A tyrosine on one of the target's strands, flanked by loops that carry a lysine and an aspartate, forms the centre of this binding site. The target is a bacterial SnoaL-like domain-containing protein, and the binder is a helical minibinder of 94 residues.

Target sequence: MDDDARRAALQQHWDASDANDFEAEHDIYRDDAVLDYPQSGERIHGRRNIQESRFVQPNKKRFAVRRIIGGGDLWVTELVLTYDGMPSYVVSIMEFRDGAVAHETQYFGDPFDAAPSRAHLVERVDPTRSV

Starting binder: GRVELTPRQREALEILIASDGADDSEAGRRAKIAFVRTANADEAVGREMVRYLAERVSPERLDRIFRNVAAFFGPNERQVYQFLQRLLAEVEAE

The two are predicted to dock like this:
Amino acid sequence: MDDDARRAALQQHWDASDANDFEAEHDIYRDDAVLDYPQSGERIHGRRNIQESRFVQPNKKRFAVRRIIGGGDLWVTELVLTYDGMPSYVVSIMEFRDGAVAHETQYFGDPFDAAPSRAHLVERVDPTRSV
Amino acid sequence: GRVELTPRQREALEILIASDGADDSEAGRRAKIAFVRTANADEAVGREMVRYLAERVSPERLDRIFRNVAAFFGPNERQVYQFLQRLLAEVEAE
Repeated sequence: MDDDARRAALQQHWDASDANDFEAEHDIYRDDAVLDYPQSGERIHGRRNIQESRFVQPNKKRFAVRRIIGGGDLWVTELVLTYDGMPSYVVSIMEFRDGAVAHETQYFGDPFDAAPSRAHLVERVDPTRSV
Repeated sequence: GRVELTPRQREALEILIASDGADDSEAGRRAKIAFVRTANADEAVGREMVRYLAERVSPERLDRIFRNVAAFFGPNERQVYQFLQRLLAEVEAE
């Protein structure tokens, strides 16, 4: 699998996530894939368990990819997950092995207000647009 | 017109009332999932479920139910809590 094929697989994964197509969403994973949530200290073992954990979540969610960067076996996606109009800023780190994802790490960030202390130094941008 | 809750929906809400949403048994987990997933799918039913709770518990207990239900979902906790608060605000504006 080359980088173009890995990028296409990642895009298909996020498109499936956005469509709530749980079968297609989980096609990218190895059977023995691991998902880590460092912020909670949780590790999920196996594609089946990862899929089950996502199936039980609220499904009023939308996924918007900001960018997919990487090469070889290591890839990072920056995305915005929006539930009922309320965004979370997500980083997904995926490691391929033998053409499928063996390990994923996800971080979730809450929005915070623009800082008055730097107001004169910043341009305001739409964080949900692609980079 | 208000929608009528099903017996199964009322049963789930009574589990939430009995435990302030903190019951993590199989029944408690199903009650939290049913509440949020039903409200996501049909906000008129969601408002009726929130009204059911608001009529039967104090505002302090209702907030505790919302926080415990939201916390059940992990990384979506803040968003689920804010969604339930939006439904409550709509019920209170009626």

All structures and outcomes here are computed, so experiments could tell a different story.

That tyrosine is the target's Y83. At the start, the binder's helix 2 lies along target residues 55 to 60: I33 touches V56, V36 touches P58, R37 hydrogen bonds to the backbone of F55, and N40 reaches K60 and Y83. Binder F73, in helix 4, rests on Q57 and P58. Helix 5 covers the target's Y83 and M86, and its R86 forms a salt bridge with D84. Mutations always refer to the binder, and each mutant is built on and compared with the best design so far.

The first mutant, A12V+R37Q+Q82R+F83R, comes out far behind in the prediction. It has no reliable bound structure to inspect. It replaces both the arginine that bonds to the target's F55 and the phenylalanine lying against K60, Y83 and D84. Either could be costly, but four simultaneous mutations leave the cause open.

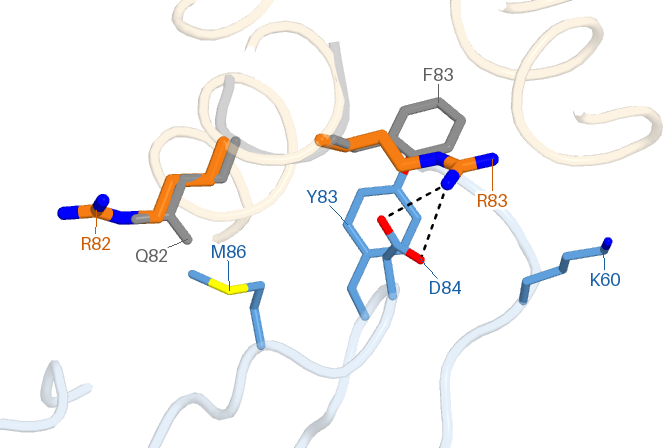
F83R and Q82R near target K60, Y83, D84 and M86, with old side chains in gray, new ones in orange and target residues in blue. Each close-up shows one of several predicted models, with close polar atoms joined by dashes; the description keeps to bonds found in a majority of the models.

N40D is predicted to stabilize the complex. Like the asparagine, this helix 2 aspartate touches the target's K60 and hydrogen bonds to Y83, and it adds a hydrogen bond to the backbone of N59. A carboxylate is a good acceptor for backbone NH groups, and the nearby lysine may also favor its charge. N40D is carried forward.

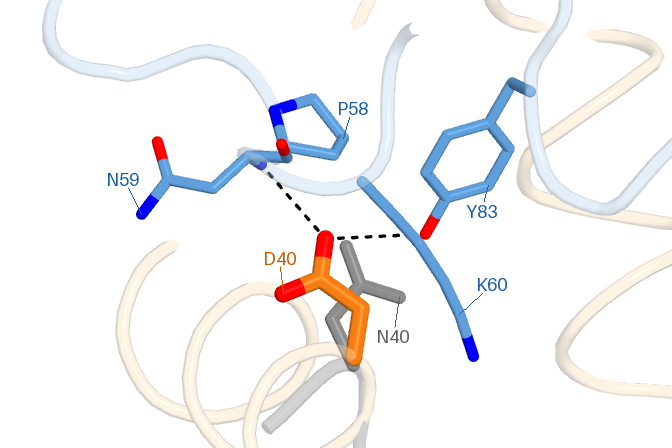
N40D beside target P58, N59, K60 and Y83.

Q9L+N76L+E77R+Q82F also comes out ahead in the prediction. At position 76 in helix 5, a hydrogen bond to the target's Q57 gives way to leucine packing against Q57, P58 and L81. F82 touches M86 as the glutamine did, and positions 9 and 77 make no lasting contact. Elsewhere, binder P75 picks up the target's Y37, while binder R78 loses its polar links to P87 and D110. The nonpolar packing at 76 is a plausible source of the gain, though this mutant cannot isolate it. All four mutations stay.

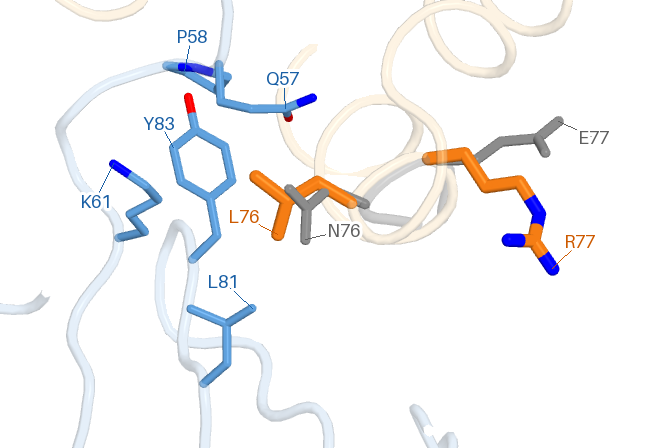
N76L and E77R, with target Q57, P58, K61, L81 and Y83.

L76Q is predicted to destabilize the complex. Glutamine still reaches the target's L81 but leaves Q57 and P58, and binder F73 loses its backbone hydrogen bond to Q57. New bonds from binder Q79 to the target backbone do not make up for this. The spot appears to suit leucine better than a polar amide, so L76 remains.

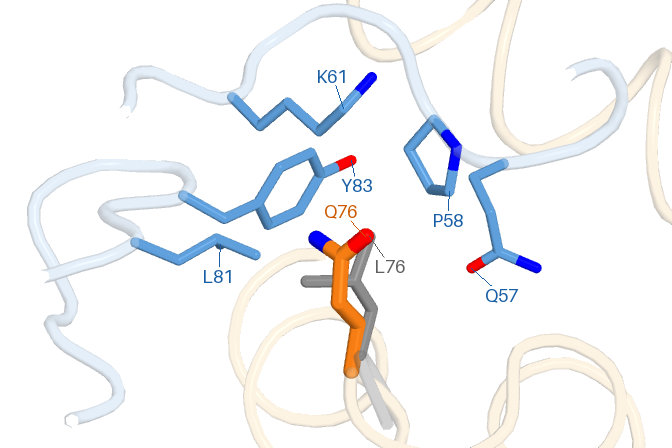
L76Q among target Q57, P58, K61, L81 and Y83.

With L76F+Q79A+V80I+F83R, the design falls far behind in the prediction. F76 touches more of the target than leucine did, adding K61 and Y83, and I80 settles against Y83. However, A79 cannot hydrogen bond to the target's S88, and R83 brings a positive charge close to K60. Binder V36 and D40 also slip off P58. No single culprit emerges, but a broader footprint at 76 clearly does not guarantee a better design.

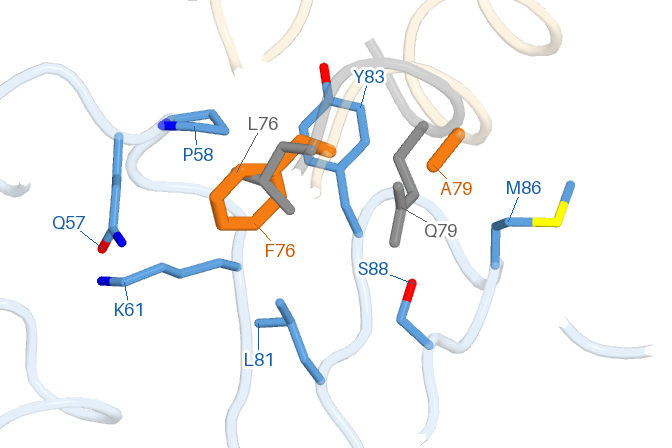
L76F and Q79A, with target Q57, P58, K61, L81, Y83, M86 and S88.

L76Y+Q79W+F83Y+R86Q is predicted to destabilize the complex severely. The binder cannot be placed with confidence. Bulky rings at 76 and 79 might crowd the face of helix 5 that meets the target, and glutamine at 86 cannot keep the salt bridge to D84, but both explanations are guesses from chemistry.

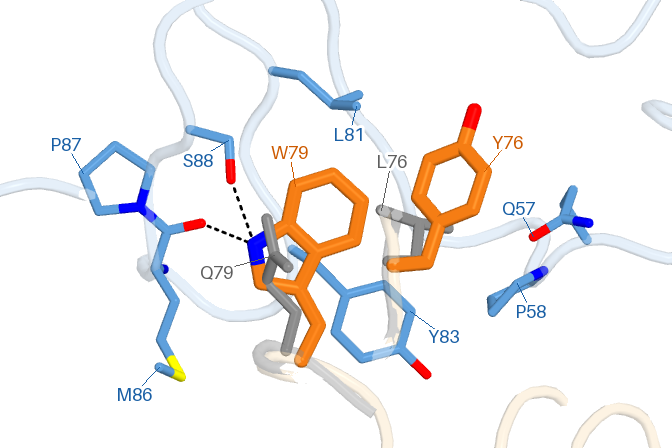
Q79W and L76Y near target Q57, P58, L81, Y83, M86, P87 and S88.

The prediction puts D40Q+R78Y+Q79E+F82M far behind as well. Again there is no trustworthy binding arrangement. Binder D40 had been bonding to the target's N59, K60 and Y83, and a longer, neutral glutamine may not reproduce that geometry. The other three mutations, all facing the target from helix 5, could contribute too.

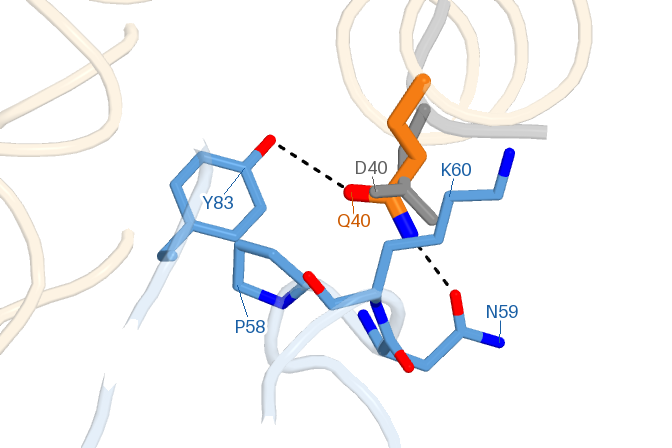
D40Q with target P58, N59, K60 and Y83.

A44D+F72H comes out ahead in the prediction. Neither position, in helices 3 and 4 respectively, holds a steady contact with the target before or after. Binder R37 gains a hydrogen bond to the backbone of Q57, while R78 lets go of D110 and P111. An indirect effect on how the helices sit is possible, but the contacts do not really explain the result. This becomes the best design so far.

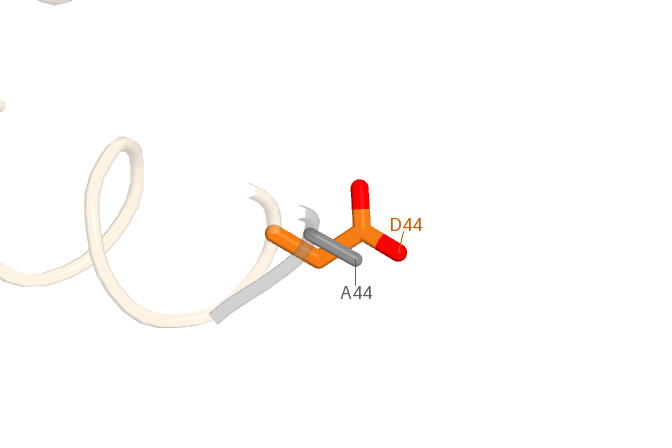
A44D, with no target residue close enough to be drawn.

F82M leaves the prediction essentially unchanged. Methionine lies against the target's M86 just as phenylalanine does, so this helix 5 contact does not seem to need a ring. Binder R78 regains its salt bridge to D110 without a net benefit, and F82 is kept.

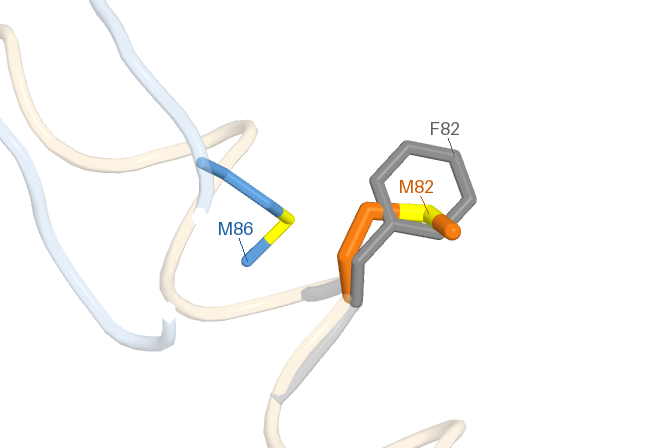
F82M next to target M86.

F82R likewise comes out about level in the prediction. Arginine also rests on the target's M86, presumably using the nonpolar stretch of its side chain while the charged tip stays in water. The design keeps F82.

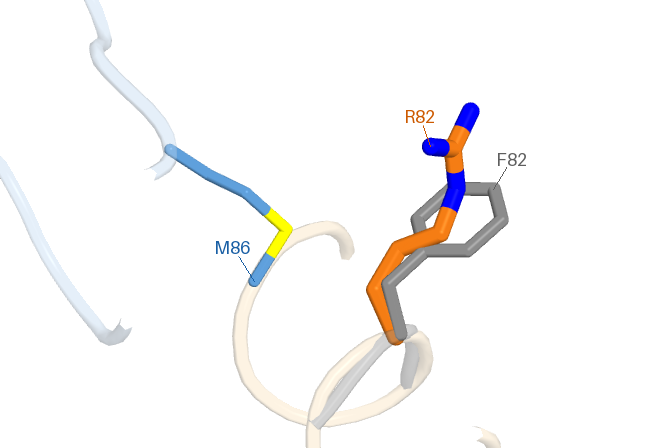
F82R next to target M86.

D40W is predicted to destabilize the complex by a large margin. Tryptophan covers the target's P58, K60 and Y83 and even reaches D84, but the hydrogen bonds to Y83 and the N59 backbone disappear. Binder V36 and L76 both lose P58, and R37 loses its bond to Q57. The large ring probably displaces its neighbours while lacking the acceptor atoms that suit this polar spot.

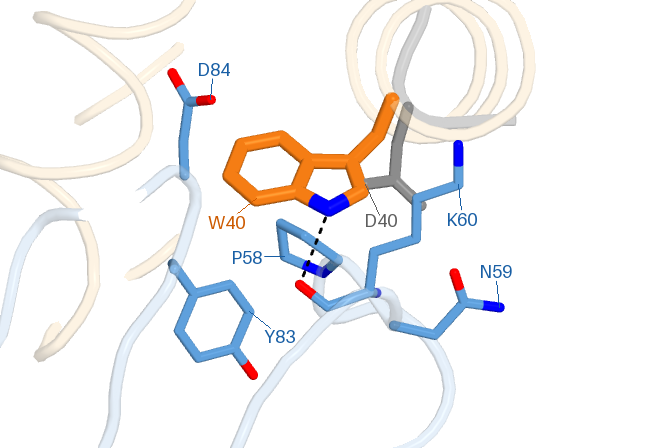
D40W against target P58, N59, K60, Y83 and D84.

R37Q+Q79A+F82R+R86E lands far behind in the prediction. Q37 bonds to the target backbone at F55 and V56 but no longer at Q57. A79 and R82 keep the existing packing, while E86 turns the salt bridge with the target's D84 into a meeting of two negative charges. Since F82R was harmless alone, suspicion falls on the other three, with the charge reversal offering the simplest chemical explanation.

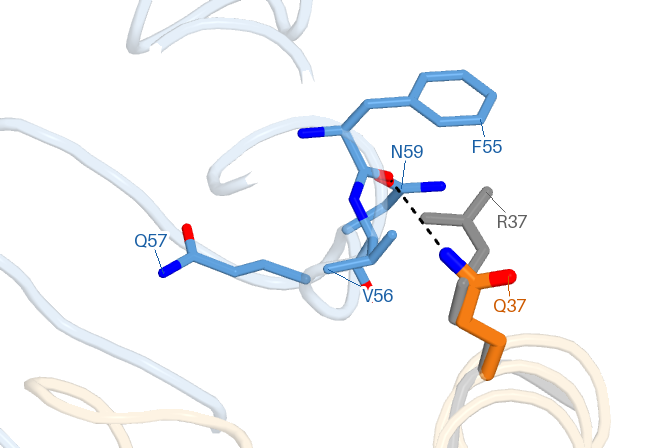
R37Q with target F55, V56, Q57 and N59.

For F82W, the predicted stability is about the same. Even tryptophan simply leans on the target's M86. With aromatic, flexible and charged side chains all performing alike, position 82 looks like a tolerant edge of the interface, and F82 stays.

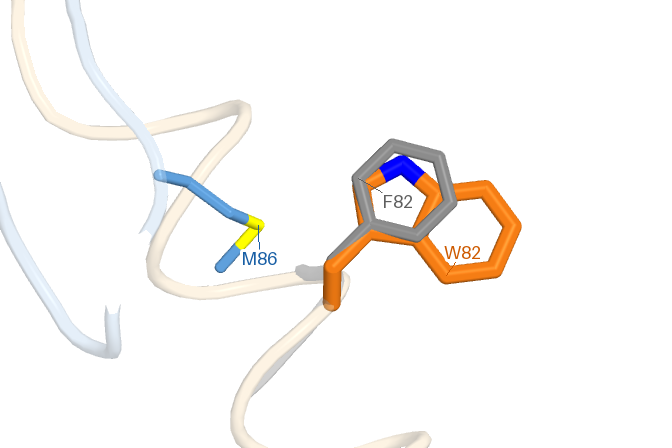
F82W next to target M86.

R37Y is predicted to destabilize the complex strongly. On paper the tyrosine does well, hydrogen bonding to the target backbone at F55, V56 and Q57 and packing on V56 and Q57. However, binder F73 loses both its packing and its backbone bond to Q57, so the rigid ring may be taking over its neighbour's space. Arginine may also be better matched to the site, since backbone carbonyls at the end of a helix, as here, favor a positive charge.

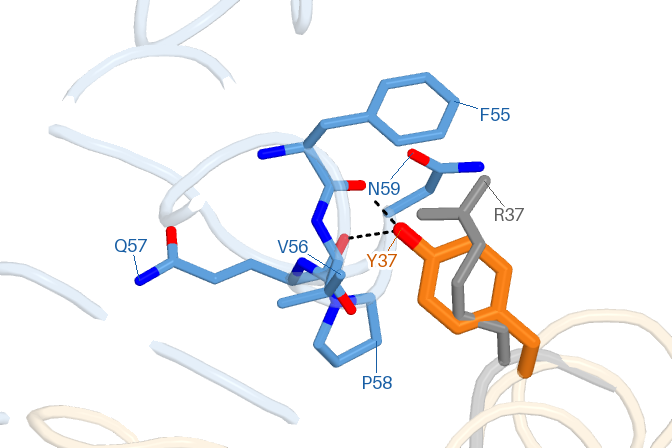
R37Y beside target F55, V56, Q57, P58 and N59.

R37T+D40R+F73N+Q79S trails far behind in the prediction. No dependable complex is modelled. The mutations shorten the side chain that reaches the target's F55 backbone, put a positive charge beside K60 and remove the ring covering Q57 and P58. Their separate effects cannot be untangled.

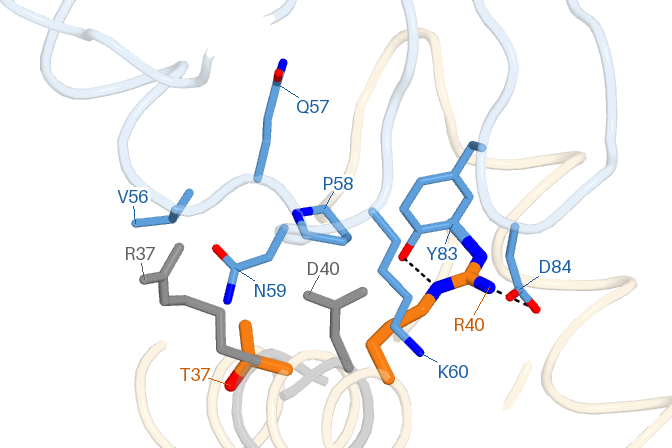
D40R and R37T, with target V56, Q57, P58, N59, K60, Y83 and D84.

A large destabilization is predicted for R37T+F73W. Threonine only grazes the target's V56 and makes none of arginine's backbone bonds. W73 hydrogen bonds to the V56 backbone but gives up phenylalanine's hold on Q57 and P58. Binder D40 gains a salt bridge to K60 yet loses its packing on K60 and Y83. The grip on this whole loop seems to loosen, and either mutation could be responsible.

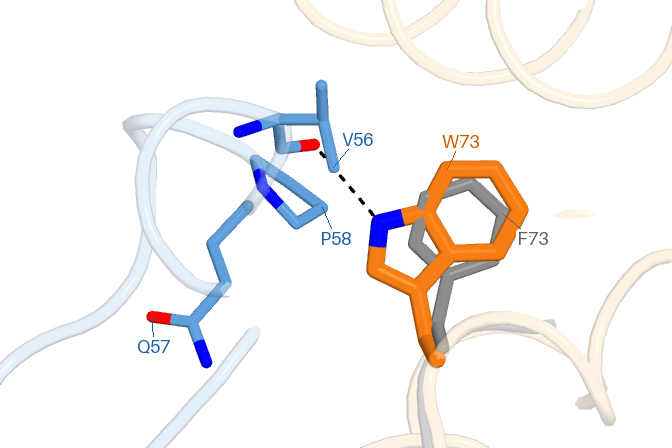
F73W near target V56, Q57 and P58.

R37M+D40E+L76E+V80E comes out far behind in the prediction. Its position on the target is too uncertain to read contacts from. Methionine cannot replace arginine's hydrogen bonds, and glutamate at 40 keeps the charge but changes the reach. E76 puts a charge where leucine met the target's P58 and L81, which would be expected to hurt given the result for glutamine there.

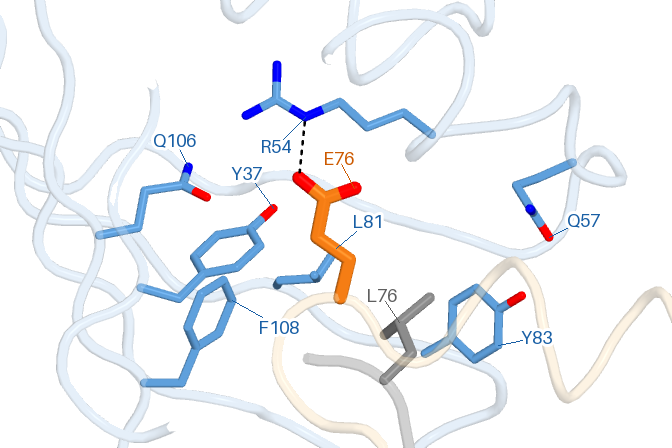
L76E with target Y37, R54, Q57, L81, Y83, Q106 and F108.

F82R+F83R is predicted to destabilize the complex substantially. R82 still touches the target's M86, and because that mutation alone made no difference, F83R is the likely cause. R83 retains contact with the target's Y83 and D84 and adds a hydrogen bond to Y83, but it sits close to the positive K60. Binder R37 and D40 also lose part of their hold on residues 56 to 58. Charge repulsion and the loss of aromatic packing would fit the poor showing of every mutant containing F83R.

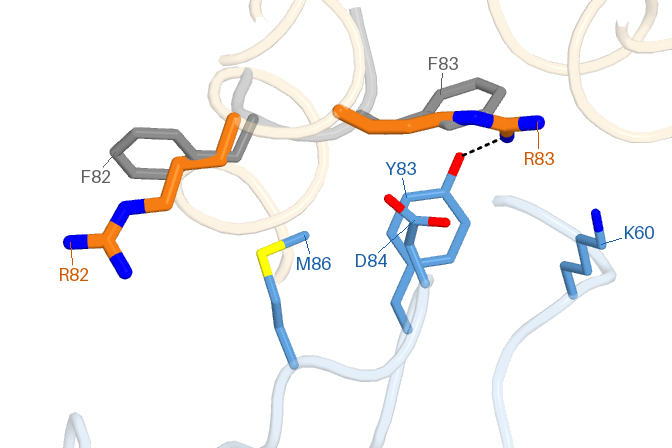
F83R and F82R, with target K60, Y83, D84 and M86.

The best design overall therefore carries Q9L+N40D+A44D+F72H+N76L+E77R+Q82F. It comes out far ahead of the starting binder in the prediction, and its interface is modelled with confidence.

Final binder: GRVELTPRLREALEILIASDGADDSEAGRRAKIAFVRTADADEDVGREMVRYLAERVSPERLDRIFRNVAAHFGPLRRQVYFFLQRLLAEVEAE

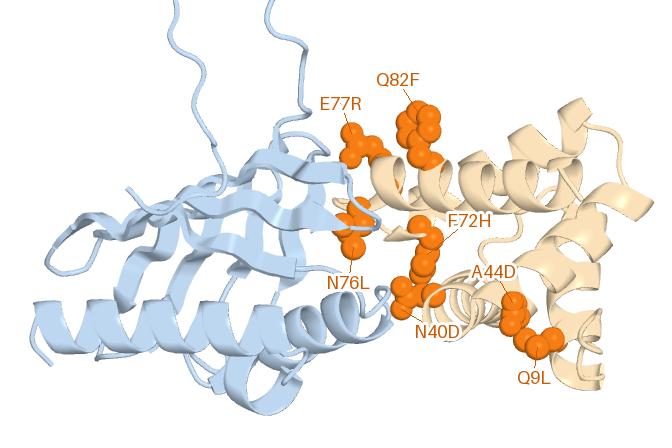
The whole final complex, with the target in pale blue, the binder in pale orange and side chains that differ from the start as orange spheres.

For this target, the predictions favor a binder that grips the stretch from F55 to K60 and covers the adjacent Y83. The clearest preferences, supported by single mutations, are arginine at binder position 37 for the exposed backbone, a compact aspartate at 40 for N59, K60 and Y83, and leucine at 76 for the surface formed by Q57, P58 and L81.

The predictions also favor phenylalanine at binder position 83, against the target's Y83 and D84. Binder F73 on Q57 and P58, Q79 on Y83 and M86, and R86 paired with D84 look worth keeping, although they were only changed alongside other residues. Binder I33, V36 and P75 complete the packing but were never varied. Position 82 accepts phenylalanine, methionine, arginine or tryptophan about equally.

The predictions disfavor the large rings tried at binder positions 37 and 40, a polar side chain at 76, arginine at 83 near the target's K60, and probably an acid at 86 facing D84. An added contact or hydrogen bond deserves caution whenever it comes with neighbouring residues losing their hold on the target's Q57 and P58.